# Nanobody mutations against an HPr phosphorylation-site protein

The nanobody covers a mostly helical surface of the target, the PTS HPr component phosphorylation site protein from Eubacteriales. The surface includes a stretch of loop and mixes hydrophobic side chains with polar and charged ones. All structures and binding effects here are computed rather than measured.

Target sequence: MLKKTYLINLSNINDLQNFVNDLNNMVVSDVDAMVGRYTIDAKSVLGMMSICNKNITVGIHSCSSYDFQCFKNICEKYEVTE

Starting nanobody: QVQLQESGGGLVQAGGSLRLSCAASGSIFSINNIGWYRQAPGKEREFVATINRNGSAVYADSVKGRFTISRDNAKNTVYLQMNSLKPEDTAVYYCAVIRLDFRAKTVEIDYWGQGTQVTVSS

Co-folded model of the target and the binder:
Amino acid sequence: MLKKTYLINLSNINDLQNFVNDLNNMVVSDVDAMVGRYTIDAKSVLGMMSICNKNITVGIHSCSSYDFQCFKNICEKYEVTE
Amino acid sequence: QVQLQESGGGLVQAGGSLRLSCAASGSIFSINNIGWYRQAPGKEREFVATINRNGSAVYADSVKGRFTISRDNAKNTVYLQMNSLKPEDTAVYYCAVIRLDFRAKTVEIDYWGQGTQVTVSS
Repeated sequence: MLKKTYLINLSNINDLQNFVNDLNNMVVSDVDAMVGRYTIDAKSVLGMMSICNKNITVGIHSCSSYDFQCFKNICEKYEVTE
Repeated sequence: QVQLQESGGGLVQAGGSLRLSCAASGSIFSINNIGWYRQAPGKEREFVATINRNGSAVYADSVKGRFTISRDNAKNTVYLQMNSLKPEDTAVYYCAVIRLDFRAKTVEIDYWGQGTQVTVSS
């Protein structure tokens, strides 16, 4: 079953930078990061720095199967389980 | 224009290993994404793995943990190491240059290789 959102935690600046960099290099669709009532651009390092070391939900917009596979692989590196 | 030639396919017993090679006719240094697709009889061509210029790799769930993609820019070659092969891995494997268009938000295949047959017997 295909997931469109992931719950992740970017526990340090390096993880955050790597996550944002991977999205910008491998995923062409827009990706939202959602924390509380705020939605920010997951491809923006500046926006994402405000949510480091928090549980956040990231979601990909309408995308190809290839784009989703890349998004999925990138998110799974930081996925919060349970 | 880049031409892709796959090699390394063949017949192998289940549990065995093969290493596929994709030789490019020109430099692959500037190619951001290159990867492998496969097509089993009666099925559509499906994604297997991709590797970007920086060495970051993405795998389909069905091969993750068993297959490893790598690139050697000096030899203009991309490799797919396939371990723990299963009969369901039987397919023609195609090397592909994948173009990402961040403005149009599209993913397209610029070039396909001719394919190499992998057959895994039980």

Numbering runs sequentially along each chain, not by an antibody scheme. Target residues are labelled as such, and all others are the binder's. The starting design is the initial running best.

## N to M at position 54, K to D at position 105

In terms of predicted binding, this pair is a large step backward, with no reliable pose. N54 in CDR2 only grazes target N25, but K105 in CDR3 forms a salt bridge with target D30. Aspartate there may turn attraction into repulsion.

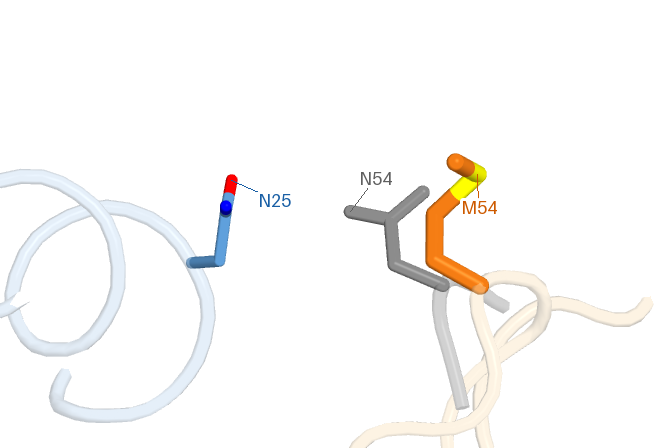
N to M at position 54 near target N25, overlaid on the earlier pose (old side chain gray, new orange, target blue). In every panel, a dashed line is a polar contact in that particular model; the text goes by what most predictions agree on, which may be fewer bonds.

## N to K at position 52, I to V at position 98

These mutations probably leave the binder holding the target far less tightly. N52 skims target N25 and M26, while I98 rests on target Y66. No dependable pose emerges to separate the added charge from the shortened side chain.

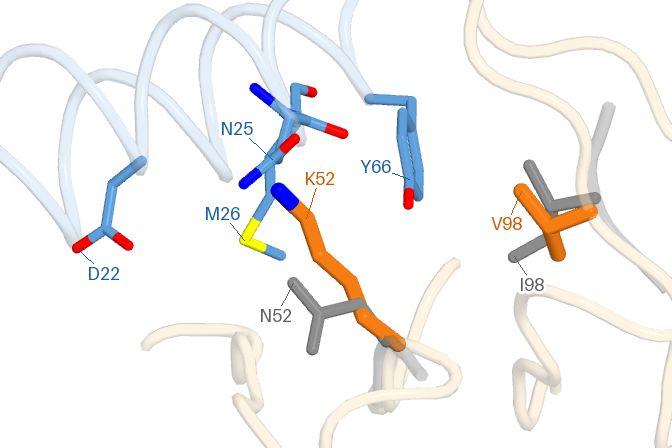
Mutations at 52 and 98 on the earlier pose, with target N25, M26 and Y66.

## T to I at position 50, D to I at 101, K to H at 105, V to E at 107

For this variant, the modelled interface binds much worse and its geometry is uncertain. It removes the hydroxyl that bonds to target Y66 and the lysine paired with target D30. It also places a charge where V107 meets target V28 and Y66. D101 makes little contact to begin with.

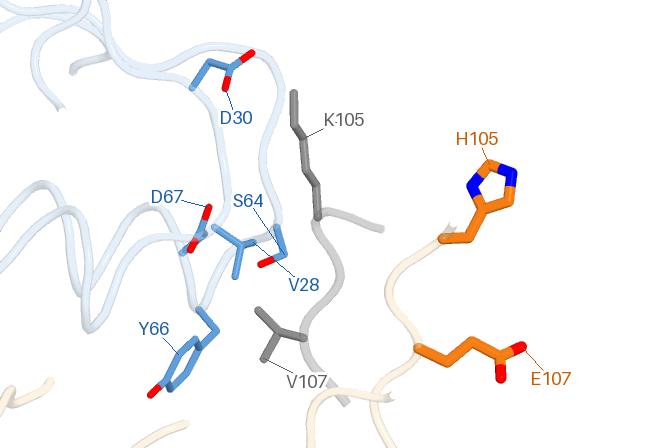
Mutations at 105 and 107 on the earlier pose, with target V28, D30 and Y66.

## V to S at position 58

Under V to S, predicted binding is far worse, with no trustworthy pose. V58 in CDR2 nestles against target M26, C70 and N73. Small, polar serine likely cannot cover this partly hydrophobic patch.

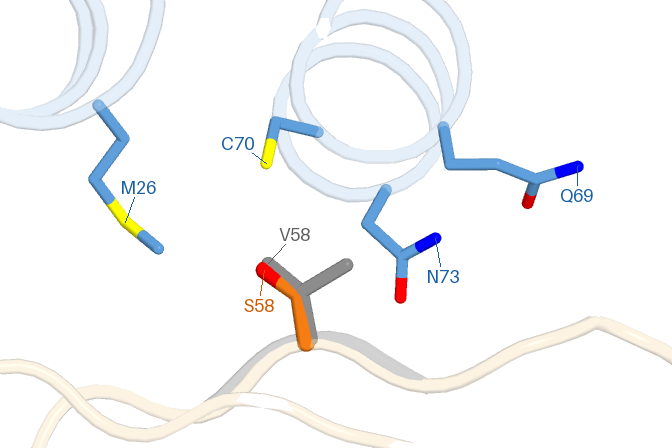
V to S at position 58 on the earlier pose, with target M26, C70 and N73.

## N to Y at position 52, N to S at 54, Y to G at 59, I to L at 98

In computed binding, this set falls far behind the running best and cannot be placed reliably. The two asparagines make only light contact, the Y59 backbone bonds to target N73, and I98 meets target Y66. Crowding at 52 or added flexibility at 59 could contribute.

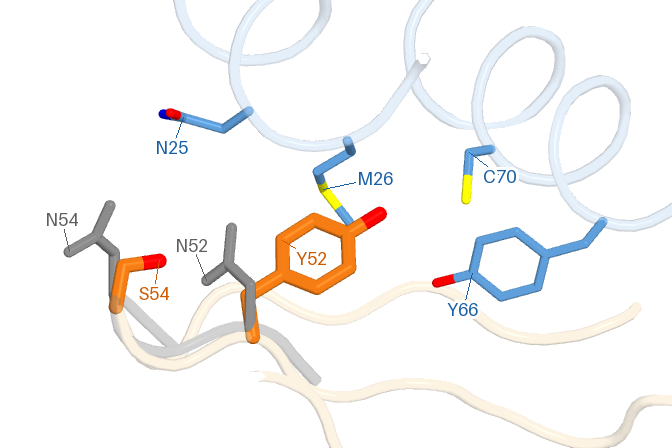
Mutations at 52 and 54 on the earlier pose, with target N25 and M26.

## T to Q at position 50

T to Q probably loosens binding greatly, and the pose is unresolved. T50 both lies against target Y66 and hydrogen-bonds to it. Glutamine is also polar, but may be too long for the space.

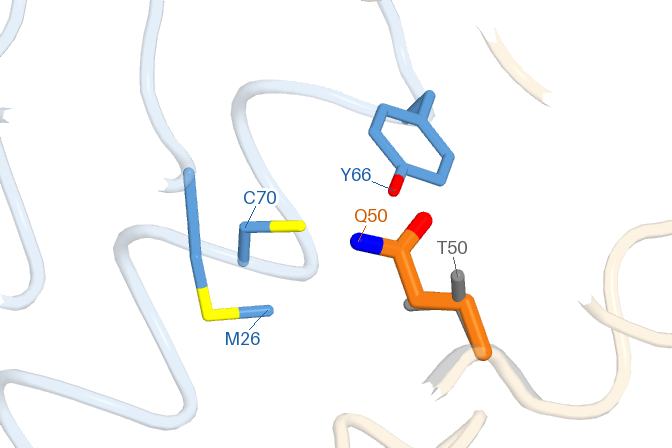
T to Q at position 50 on the earlier pose, with target M26, Y66 and C70.

## N to M at position 33

For the N to M variant, the interface is predicted to bind worse, with no clear pose. N33 in CDR1 only brushes target N25 and Y66, so its contacts explain little. The site may prefer a short polar group.

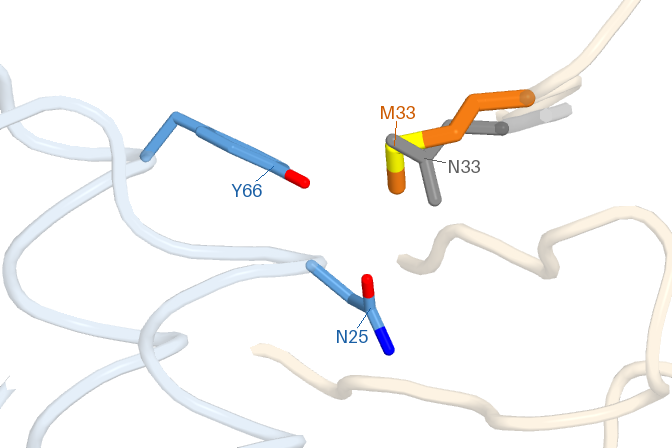
N to M at position 33, with target N25 and Y66.

## S to T at position 56

Under S to T, predicted binding is better, and the variant becomes the running best. S56 hardly reaches target D22 and M26, whereas T56 hydrogen-bonds to the first and packs against the second. V58 also gains contact with target Q69. The added methyl plausibly supplies packing while orienting the hydroxyl.

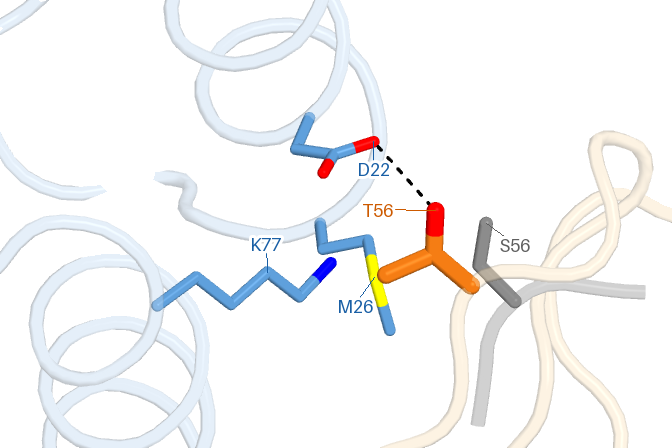
S to T at position 56, with target D22 and M26.

## T to R at position 56, L to N at position 100

In terms of modelled binding, this pair is a major setback, without a credible pose. Arginine could pair with target D22, but is much bulkier than the threonine bonded there. Asparagine replaces a leucine covering target M26 and V28, a likely hydrophobic loss.

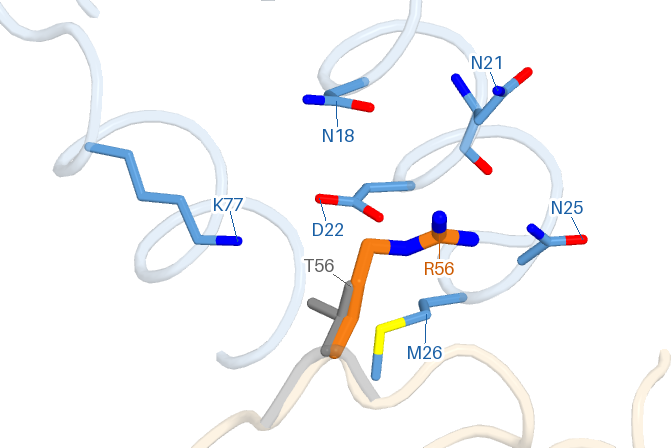
T to R at position 56 on the earlier pose, with target D22 and M26.

## N to D at position 32, N to F at 52, L to V at 100, F to Y at 102

This combination probably binds far less tightly, and no pose is convincing. In the running best, N32 bonds to the backbone of target N25, N52 and L100 meet target M26, and F102 spans target N24, N25, V27 and V28. Any of these contacts could be disrupted.

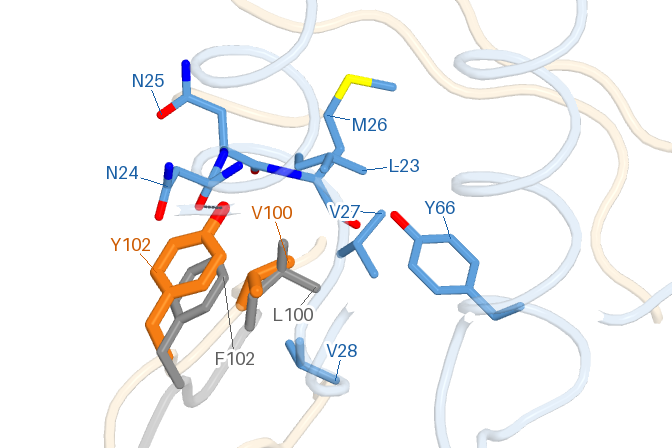
Mutations at 100 and 102, with target N24 through V28.

## D to E at position 101, F to M at position 102

For this variant, the interface is expected to bind about the same, so the running best stays. Position 101 remains peripheral. M102 keeps contact with target N24, V27 and V28, suggesting that a ring is optional. N33 gains a bond to the backbone of target N25, while N33 and T50 lose theirs to target Y66.

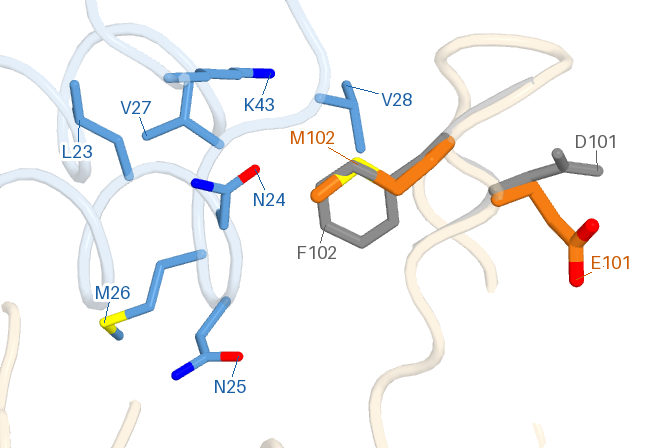
Mutations at 101 and 102, with target N24, V27 and V28.

## N to A at position 52, R to S at 53, Y to P at 59, F to H at 102

Under these mutations, computed binding is better, and all four carry forward. H102 covers less surface than phenylalanine but hydrogen-bonds to the backbone of target N24. A52 still meets target M26, position 53 stays out of contact, and P59 loses the backbone bond to target N73.

Elsewhere, N33, N54 and D61 gain hydrogen bonds to target N25, D22 and Q69, respectively. N33 gives up its bond to target Y66, and K105 its packing on target V28. The new polar contacts may explain the gain, but no single mutation can be credited.

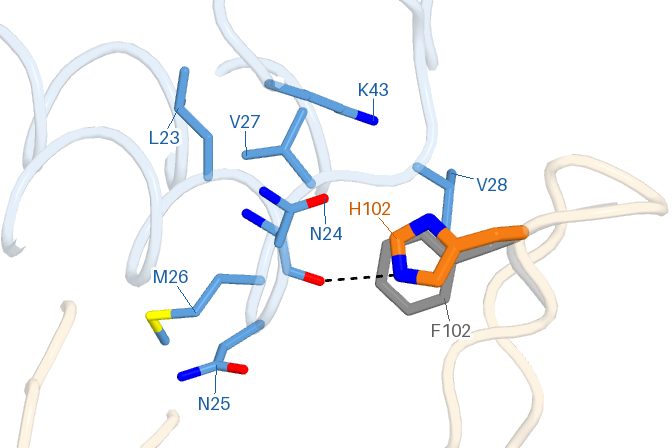
F to H at position 102, with target N24 and V28.

## I to T at position 28, F to Y at position 29

In terms of predicted binding, this pair improves on the running best and replaces it. Neither CDR1 position touches the target consistently, before or after, so contacts do not explain the gain.

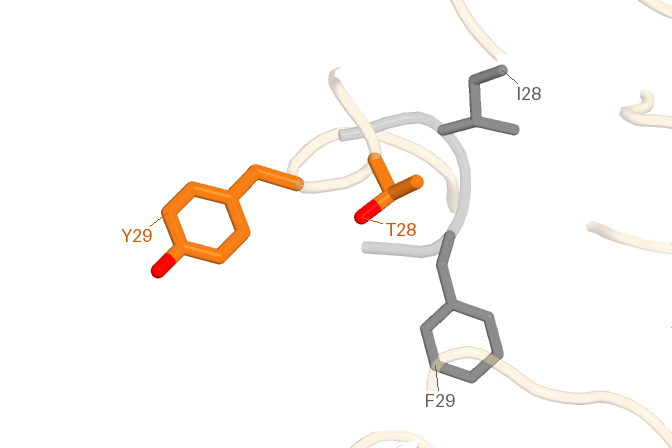
Mutations at 28 and 29, with no target residue close enough to draw.

## N to M at position 54, K to N at position 105

This pair probably leaves the binder attached less tightly. M54 trades a hydrogen bond to target D22 for a faint contact with target N21. N105 loses the salt bridge to target D30, and H102 stops packing against target N24. Either lost polar interaction could matter.

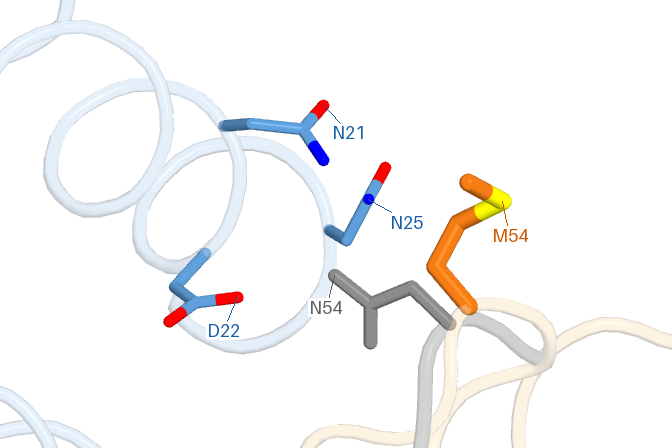
N to M at position 54, with target N21, D22 and N25.

## N to Y at position 32

For the N to Y variant, the modelled interface binds worse. N32 hydrogen-bonds to target N25, while tyrosine finds no stable contact. The short amide seems better matched to this partner.

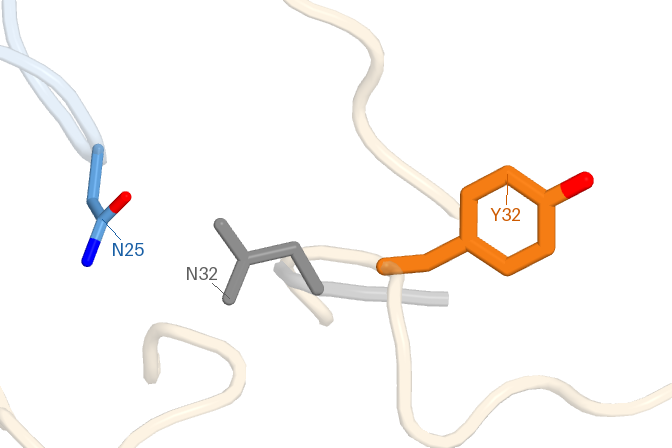
N to Y at position 32, with target N25.

## N to D at position 54, I to R at 98, L to F at 100, V to T at 107

Under this set, predicted binding is much worse and the pose is undetermined. D54 would put like charge beside target D22. The other mutations bring charge, bulk and polarity to the CDR3 residues covering target M26, V27, V28 and Y66, and may spoil that packing.

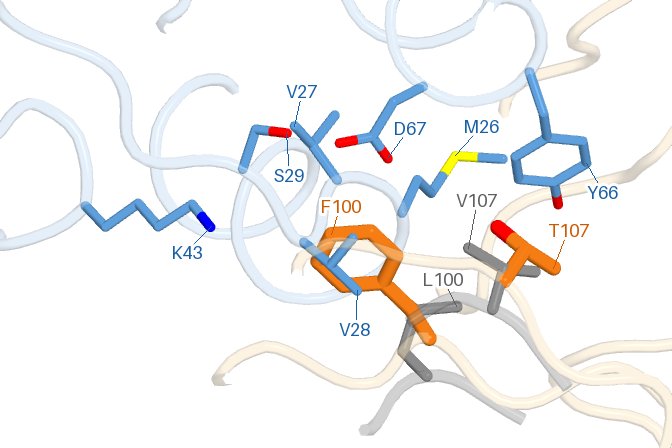
Mutations at 100 and 107 on the earlier pose, with target M26, V28 and Y66.

## T to F at position 50, V to F at 58, H to Q at 102, V to N at 107

In computed binding, this variant is a large step backward, lacking a reliable pose. Rings at 50 and 58 may crowd target Y66 and C70. Q102 alters the side chain bonded to target N24, and N107 makes the contact with target V28 polar.

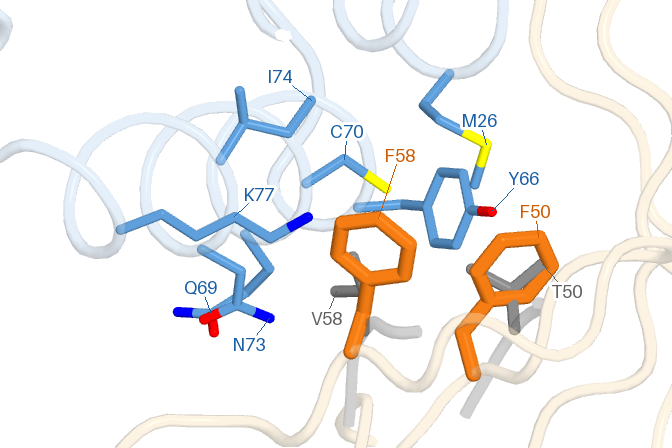
Mutations at 50 and 58, with target M26, Y66 and C70.

## The final design

The best design overall carries T28, Y29, A52, S53, T56, P59 and H102. It is predicted to bind far better than the start, with moderate confidence in its interface.

Final sequence: QVQLQESGGGLVQAGGSLRLSCAASGSTYSINNIGWYRQAPGKEREFVATIASNGTAVPADSVKGRFTISRDNAKNTVYLQMNSLKPEDTAVYYCAVIRLDHRAKTVEIDYWGQGTQVTVSS

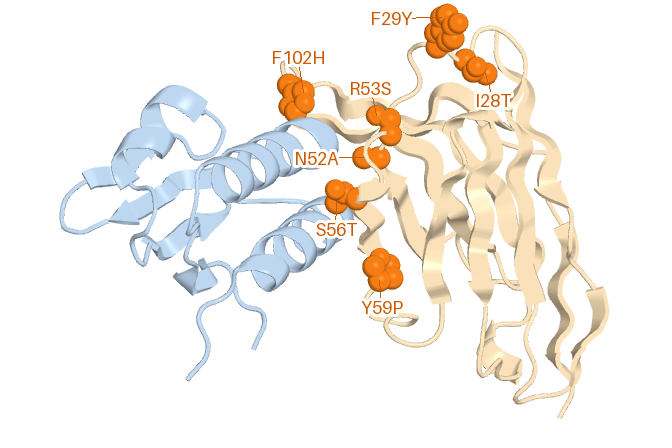
The final complex, with the target pale blue, the binder pale orange and changed side chains as orange spheres.

## What this target wants

The predictions favor compact side chains at the centre: T50 against target Y66, and hydrophobic V58 against target M26 and C70. Aliphatic I98, L100 and V107 cover target M26 through V28 and Y66, although these three are only mutated in combinations. Framework F47 also rests on target Y66.

Around this core, they favor short polar groups: N32 and N33 at target N25, and N54 and T56 at target D22. Position 102 accommodates phenylalanine, methionine or histidine. K105 pairs with target D30, and the untested framework residues D61 and K64 with target K72 and E76.

The clearest changes to avoid are lengthening T50, making V58 small and polar, and replacing N32 or N33 with larger, more hydrophobic residues. With weaker evidence from combined mutations, the predictions also disfavor bulk at 52, polarity in the CDR3 hydrophobic patch and loss of the positive charge at 105.